# Side-chain swaps in a minibinder against a bacterial exonuclease domain-containing protein

The surface this binder covers is a largely nonpolar patch where strands, helices and loops of the target meet, with charged side chains along its rim. The target is a bacterial exonuclease domain-containing protein, and the binder is a 92-residue miniprotein. Every structure and every effect described here comes from computational prediction, and none is measured.

Target sequence: MTRSRFFKPRVEPALVSRIVAWRRRSAADLAADAAKMRWVVVDVESSGQNPCSDHLLSIGAVAIQDGRIRFDDGFETVLQQSHASDTANILLHGIGGQRQVAGEPPDLALTRFLEYCGKDPVVAFHAAFDKALIGRALDTVLGIDLASRWLDLVYLAPGLLPEIKERCHTLDDWAAQFGIINHARHNAVADALATAELFLALYPEGAASRHEPGQ

Starting binder sequence: MKMTLKEIFEKIMTLESLDELLDFFEEVDDEDKGVRAIKRFAKGVIKEVRASGNEELFKEAKEDILNEIDAVAIFFGLPSLSDSFGFDDLDD

The predicted pose of the binder on its target:
């Protein structure tokens, strides 16, 4: 709206203090030991396939820490919408119109997502899509930038495994190479889990492999 | 030309155009798997910005490439490269 262009988004006062606390976390805490790094693996569902015109419907995430998926450290939200997606999109992602309308208030959902991510690096498959949708939502609703490091498996995997890159284009293709099974495709949490399993399959054995800078 | 992720990060910070970025990545040896992944990412970003015809996106492309290099370094167990170059976050 033209009126809101010159004003910061209005955020519930209780959420402002949480966002301030999030901004004060230090990214430097991430530098000490990459083997103990917490990675946030994300996937989104959207109203359609165009990151410029479609909008964020849900976020699913799981954390990897100490070289394994932390199943007790997951995140899921469905963002409240003013109108439900069309029927074709609902069939694709499985989020019905009533669930889209009855989701979390966006400012609360996105504040919870910031807190879940902290300042940890974020992993996705086709990260540009997720980054665009999440980034626009964060800017529009909260007026902030996640400012995370993003690792995109769509480029990492073929770089690491050039001999099989010609057979693998989608997350499902890469998952099949490693025997990864996703029983709920197009569910954000299930897709995030599959992405996390792919990340681990690619992850260097012994992340404390002693490859320090310069060797 | 064989370079470490740190050396690539340092070099990219000095480059001032898409042409310079592309020329640089064409010269980089990609026998190292981390460098190979970064080269693929960088070429993809450069290709997208060129296709848009909007060279004003150069700074955003450069930041995206630097951030991906940093993430790949961390993935391979290296310290964060952005922190190593002394981002001025002191006194926050």
């Amino acid at each position: 709206m033209t009126r809101s262009r010159f004003f910061k988004p209005r955020v519930e006062p209780a959420l402002v203090s949480r966002i301030v606390a999030w901004r004060r976390r230090s990214a430097a805490d991430l530098a000490a030991d990459a083997a103990k790094m917490r990675w946030v693996v994300v996937d989104v569902e959207s109203s359609g396939q165009n990151p410029c015109s479609d909008h964020l419907l849900s976020i699913g995430a799981v954390a990897i820490q100490d070289g394994r998926i932390r199943f007790d450290d997951g995140f899921e939200t469905v963002l409240q919408q003013s109108h439900a997606s069309d029927t074709a999109n609902i069939l694709l992602h499985g989020i019905g119109g009533q669930r889209q309308v009855a989701g979390e208030p966006p400012d609360l959902a996105l504040t919870r997502f910031l807190e879940y991510c902290g300042k940890d690096p974020v992993v996705a498959f086709h990260a540009a899509f997720d980054k665009a949708l999440i980034g626009r939502a964060l800017d529009t609703v909260l007026g902030i930038d996640l400012a995370s490091r993003w690792l995109d498996l769509v480029y990492l995997a073929p770089g690491l495994l050039p001999e099989i890159k010609e057979r693998c284009h989608t997350l499902d293709d890469w998952a099949a190479q490693f025997g990864i099974i996703n029983h709920a495709r197009h569910n954000a949490v299930a897709d995030a889990l599959a992405t996390a399993e792919l990340f681990l399959a690619l992850y260097p054995e012994g992340a404390a492999s002693r490859h320090e800078p310069g060797q | 030309m064989k370079m470490t992720l740190k050396e690539i990060f340092e070099k990219i910070m000095t480059l001032e155009s898409l042409d310079e970025l592309l020329d640089f990545f064409e010269e980089v040896d990609d026998e190292d798997k981390g460098v190979r992944a970064i080269k693929r990412f960088a070429k993809g970003v450069i290709k997208e910005v060129r296709a848009s015809g909007n060279e004003e996106l150069f700074k955003e492309a450069k930041e995206d490439i630097l951030n991906e290099i940093d993430a790949v370094a961390i993935f391979f167990g290296l310290p964060s490269l952005s922190d190593s170059f002394g981002f001025d976050d002191l006194d926050d």

At the start, binder helix 3 lies along target Y155, L156, P158, G159 and L160. Helix 4 covers target W39, R149 and L151 and reaches toward F199 and Y203, and the loop after it makes polar contacts with R149. Each design is made from the running best and compared with it. Swaps always refer to binder residues.

## The two contact helices

With F75->Q, the binder is predicted to bind the target far less avidly. Binder F75, on helix 4, sits in a pocket lined by target W39, L151, L156, L160, F199, L202, Y203 and P204. With glutamine there, no reliable pose emerges. A polar amide probably cannot replace a phenyl ring in such oily surroundings, where burial costs it hydrogen bonds to water. The starting design remains the running best.

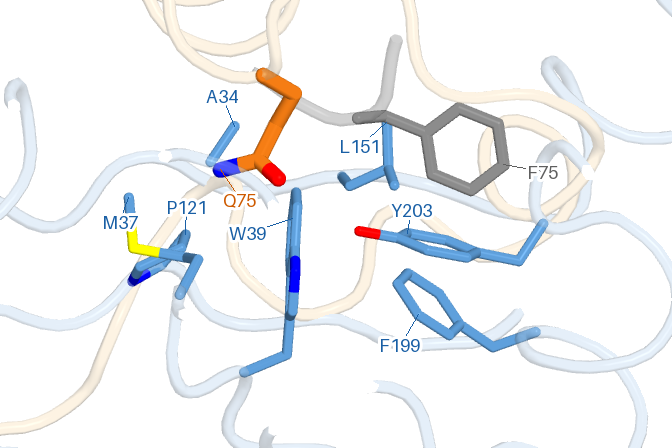
F75->Q laid onto the earlier pose, with the old side chain gray, the new one orange and target residues, including W39, L151, F199 and Y203, blue. The close-ups each come from a single predicted structure, whose polar contacts are dashed; the text goes by what most predictions agree on, which may be fewer bonds.

R40->L raises predicted binding over the running best. Binder R40, on helix 3, rests against target P158 but also brings its positive charge close to target K165. Leucine keeps the proline contact without the charge, and the pose shifts. The likely benefit is relief of repulsion, together with a better match to the nonpolar proline ring. This design becomes the running best, and L40 is carried forward.

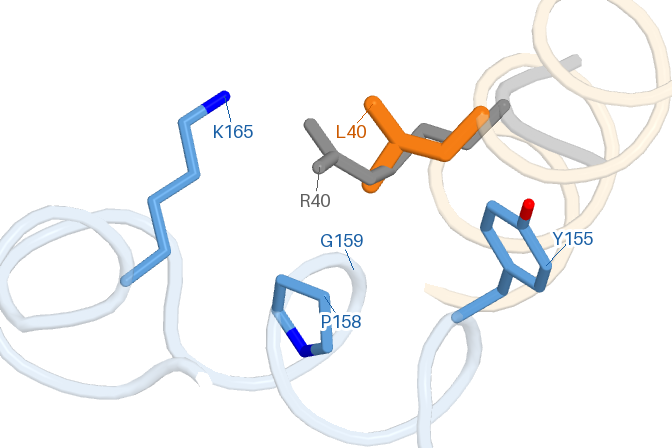
R40->L beside target Y155, P158, G159 and K165.

## The pocket around helix 4 and the binder's tail

Carrying D91->N, the binder is expected to bind about as before. Binder D91, in helix 5, has no stable contact with the target. In a shifted pose, the asparagine only grazes target A27, K119, A147 and R149, so the charge removed here seems to matter little. The swap is not kept.

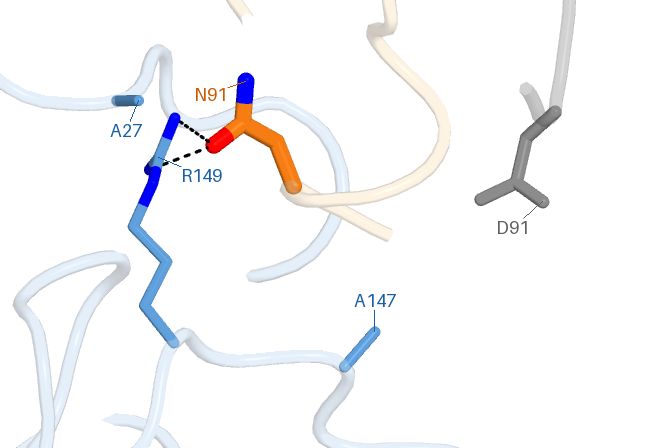
D91->N near target A27, A147 and R149, with the old binder laid onto the new pose.

For N67->D + F75->Y + L78->T, predicted affinity is down. On helix 4, binder N67 only brushes target S148 and W150, whereas D67 forms a salt bridge with target K131. Y75 retains target W39, L151, L156 and F199 but loses L160, L202, Y203 and P204. Loop position 78 makes no lasting contact as either residue. A hydroxyl poorly accommodated in the pocket could outweigh the new salt bridge, although the three swaps cannot be separated. None is kept.

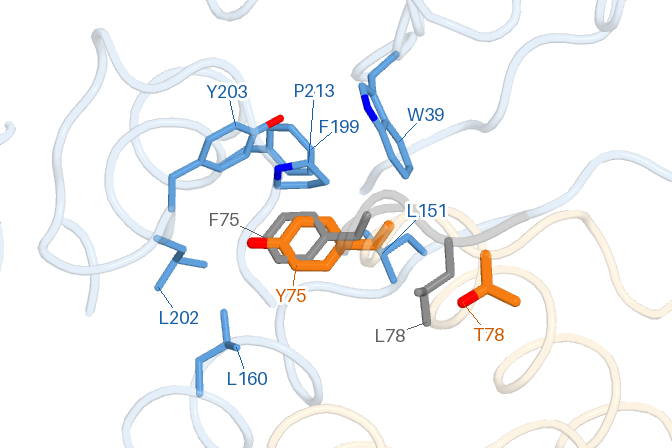
F75->Y and L78->T, with target W39, L151, L160, F199, L202 and Y203.

When F75->Q + L78->F + D83->V is tried, modelled binding drops steeply. The binder has no dependable pose, so new contacts cannot be assigned. In the running best, L78 has no stable partner and loop residue D83 only skims target A31 and R149. Glutamine at 75 has a similar effect alone and is probably sufficient cause; the added nonpolar side chains do not make up for it. The running best stands.

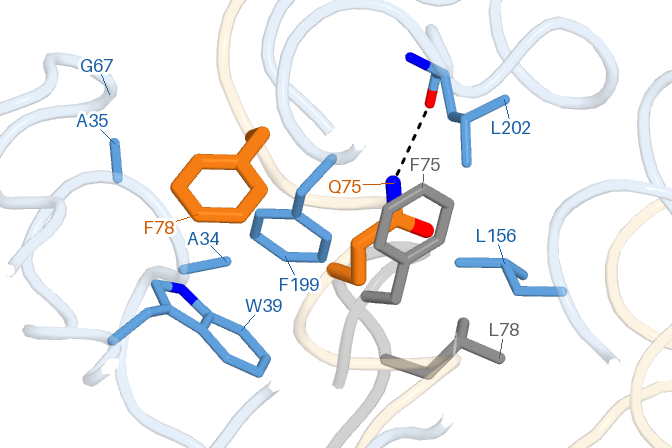
F75->Q and L78->F, with target W39, L156, F199 and L202.

The D91->E variant is predicted to bind about as tightly as the running best. The swap lengthens the side chain and preserves its charge, and neither residue holds a contact with the target. As with asparagine, the result suggests that position 91 lies outside the working interface. D91 stays.

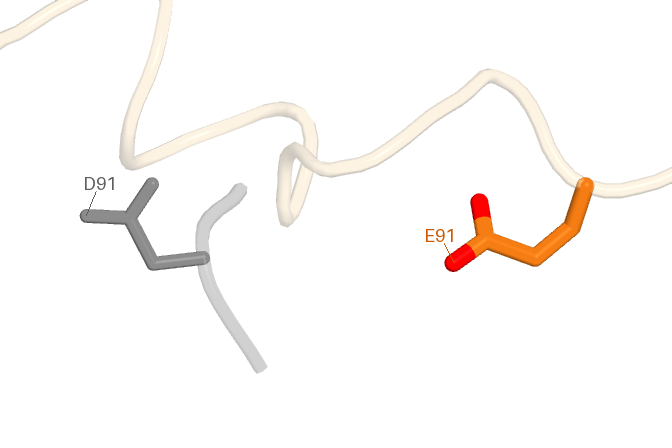
D91->E, with the old binder laid onto the new pose and no target residue near enough to draw.

With L78->G, the binder may well bind just as before, according to the prediction. Leucine has no persistent contact here, and glycine merely brushes target A34 after a shift in pose. Removing the whole side chain at no evident cost implies that it contributes little to binding. The swap is not carried forward.

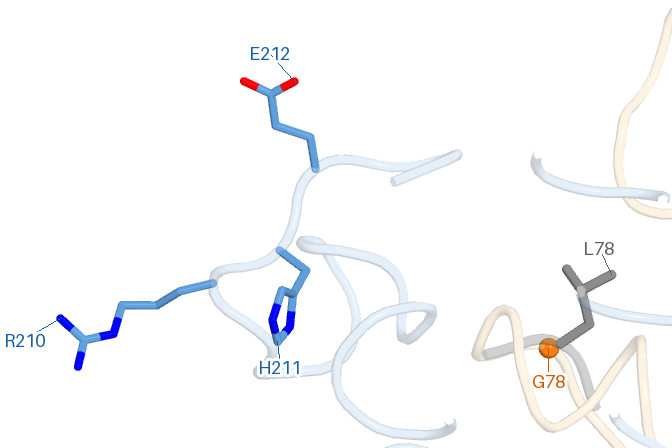
L78->G, with target R210, H211 and E212.

L40->I + F75->Y + L78->F lowers computed binding relative to the running best. I40 keeps target P158 and adds Y155, while F78 meets target E212 and P213. Y75 again gives up L160, L202, Y203 and P204, this time picking up G206. The pose moves: binder T4 and L5 reach target G214 and P213, respectively, but binder D64 loses its salt bridge with K131 and binder F76 leaves L160 and P204. New peripheral contacts apparently fail to repay losses around the pocket. Tyrosine is a plausible cause, though it is not isolated, and the design is set aside.

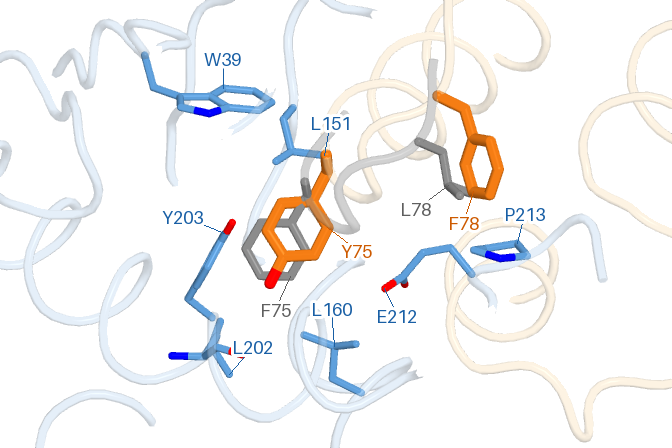
F75->Y and L78->F, with target W39, L151, L160, Y203, E212 and P213.

Given F75->L + F76->W + D83->G, the binder is predicted to bind much less readily. In a shifted pose, L75 holds target W39, L156, F199 and Y203 but no longer reaches L151, L160, L202 or P204. W76 contacts target L160 and P204, as phenylalanine does, and G83 loses the faint contacts of aspartate. Nonpolar character alone may be insufficient at 75, since leucine is smaller and lacks a flat ring. The bulkier tryptophan or the more flexible loop could also contribute. None of these swaps is retained.

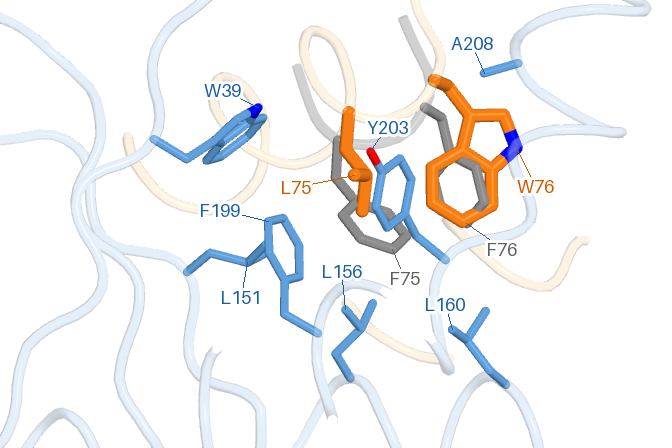
F75->L and F76->W, with target W39, L151, L156, L160, F199 and Y203.

## Helix 1

For K6->M, predicted affinity is flat. Neither lysine nor methionine at this helix 1 position makes a stable contact with the target, so the added nonpolar surface presumably has nothing to cover. K6 stays.

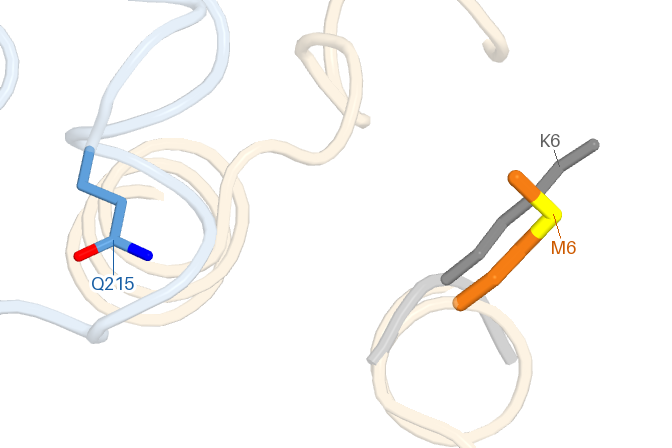
K6->M, with target Q215.

## Helix 4 and the target's strands

On trying E68->D + V72->I + F75->N, modelled binding falls sharply. In the running best, binder E68 hydrogen bonds to the backbone of target D152, V72 lightly touches target L151, and F75 fills the pocket. The variant cannot be placed on the target with confidence. By analogy with glutamine, the small polar asparagine at 75 is the leading suspect, although the two conservative swaps are not tested alone. The running best is unchanged.

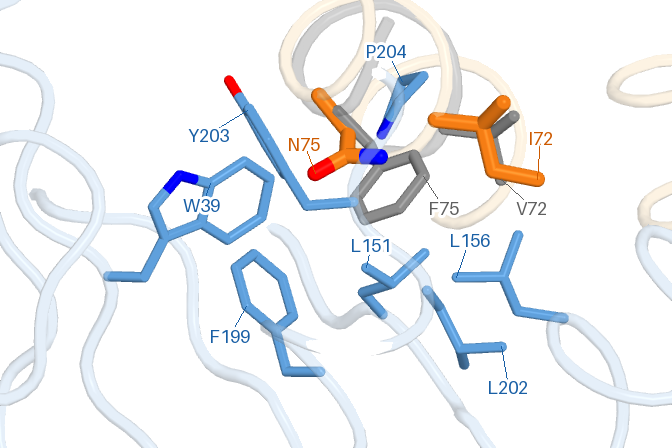
F75->N and V72->I laid onto the earlier pose, with target W39, L151, L156, F199 and Y203.

The L40->A + N67->Y + D70->V variant is expected to bind far less tightly than the running best. The pose shifts, and A40 contacts target Y155 instead of P158. Y67 lies against target A147 and R149. V70 still touches R149 but cannot form the salt bridge that aspartate makes there. Losing both that charge pair and the cover over P158 offers a reasonable explanation, without showing how much each swap costs. The design is dropped.

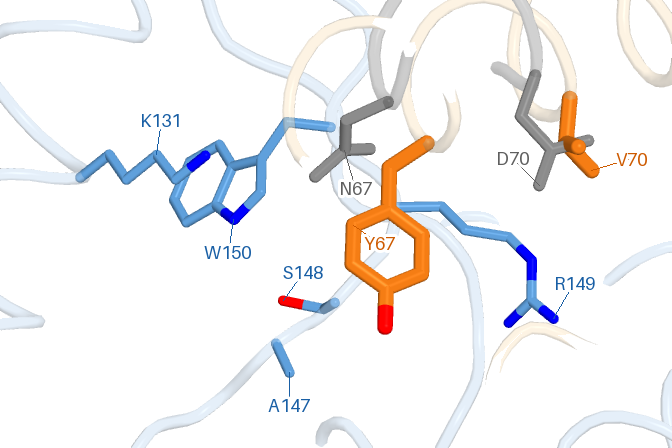
N67->Y and D70->V, with target K131, A147, S148, R149 and W150.

With E68->A, predicted avidity for the target stays much as it was. The hydrogen bond to the backbone of target D152 disappears, and in the shifted pose alanine makes only slight contact with target W150. That bond therefore seems dispensable, perhaps because water satisfies the same groups about as well. The swap is not kept.

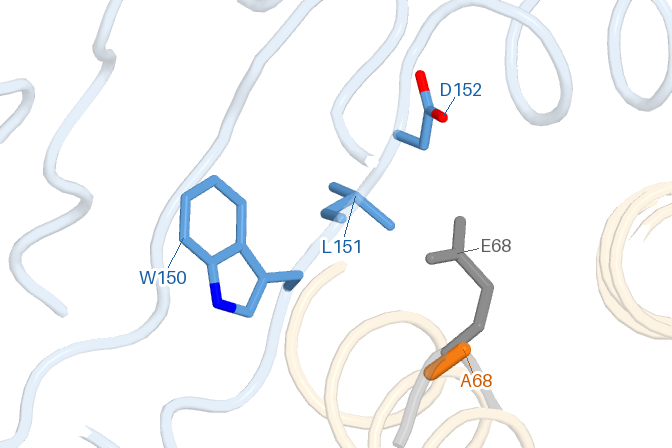
E68->A beside target W150, L151 and D152.

E68->M + A71->L + F87->W increases predicted binding over the running best. M68 trades the bond to target D152 for packing against L151. Binder A71 touches only L151, whereas L71 reaches target W39, P121, R149, W150 and L151. Position 87, in helix 5, has no stable target contact before or after. Binder I74 loses its contact with R149 and F75 its contact with L151, consistent with leucine taking over that space. Fuller nonpolar packing over the strands probably explains the gain, but no single swap can be credited. All three are carried forward in the new running best.

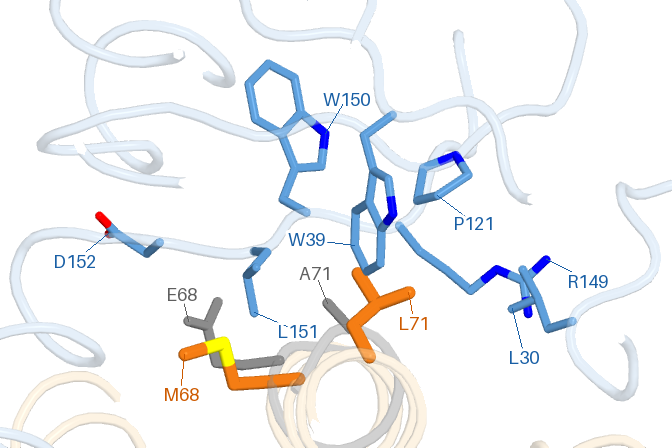
A71->L and E68->M, with target W39, P121, R149, W150, L151 and D152.

## Helix 3 and the target's helical edge

Carrying R36->Q, the binder is predicted to bind less readily. Binder R36 lies against target G159 and P162 and hydrogen bonds to the G159 backbone. Glutamine preserves the packing but loses the bond, and a new one from binder K33 to the target L160 backbone does not appear to compensate. Arginine's long reach and charged donor group probably suit a backbone carbonyl near the end of a helix. R36 is retained.

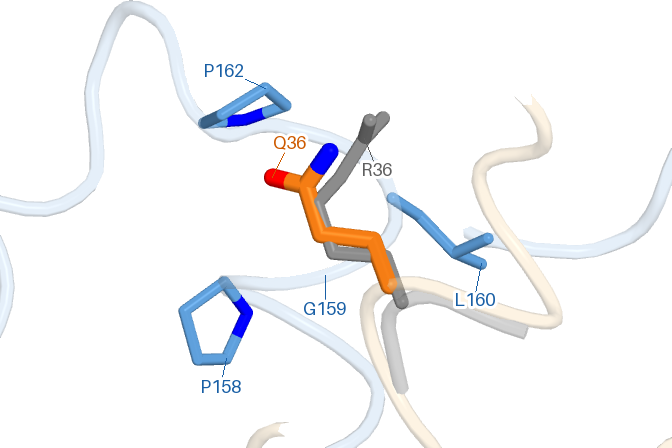
R36->Q beside target P158, G159, L160 and P162.

When F41->Y is tried, modelled binding holds steady. Both rings rest on target Y155. The added hydroxyl seems to be tolerated here, perhaps because it can point toward solvent. F41 stays.

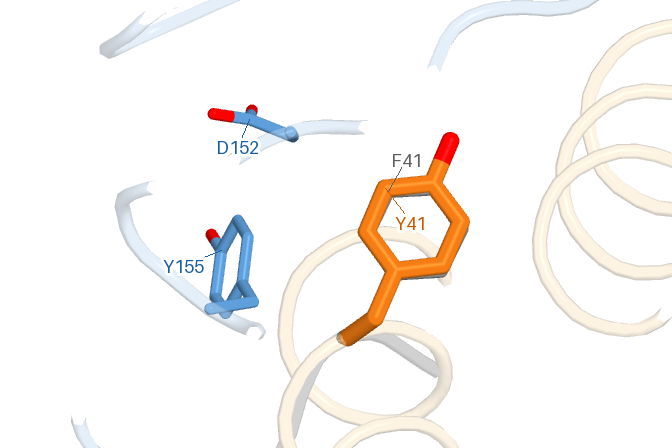
F41->Y, with target D152 and Y155.

## The interface as a whole

The best design overall is the starting binder with R40->L + E68->M + A71->L + F87->W. It is predicted to bind better than the start, and its interface is modelled with confidence.

Final binder sequence: MKMTLKEIFEKIMTLESLDELLDFFEEVDDEDKGVRAIKLFAKGVIKEVRASGNEELFKEAKEDILNMIDLVAIFFGLPSLSDSFGWDDLDD

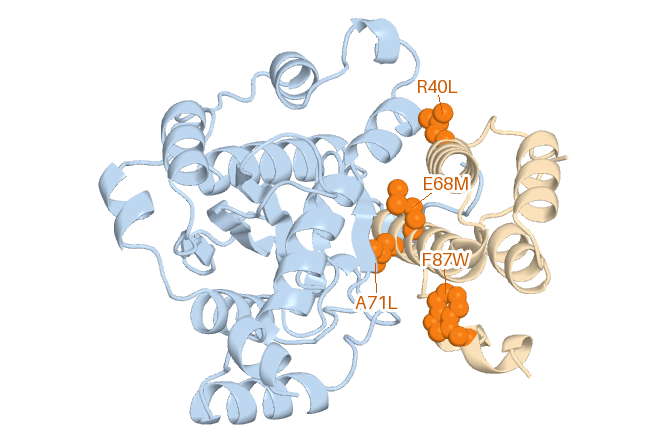
The final complex, with the target pale blue, the binder pale orange and side chains that differ from the start shown as orange spheres.

The predictions favor a nonpolar center built on binder F75, in the pocket formed by target L156, L160, F199, L202, Y203 and P204, with I74 and F76 alongside. Every design that replaces F75 fares worse, although only glutamine is tested alone. Larger nonpolar side chains at 68 and 71, tested together with W87, are favored over target L151 and its neighbors.

At the rim, the predictions favor leucine at 40 against target P158, arginine at 36 to bond with the G159 backbone, and either phenylalanine or tyrosine at 41 against Y155. Binder D64 and D70 pair with target K131 and R149 and seem worth preserving, though neither is tested alone. Single swaps at 6, 78 and 91 make little predicted difference. The main things to avoid are a polar side chain in the pocket, a positive charge next to target K165, and peripheral contacts gained at the expense of the center.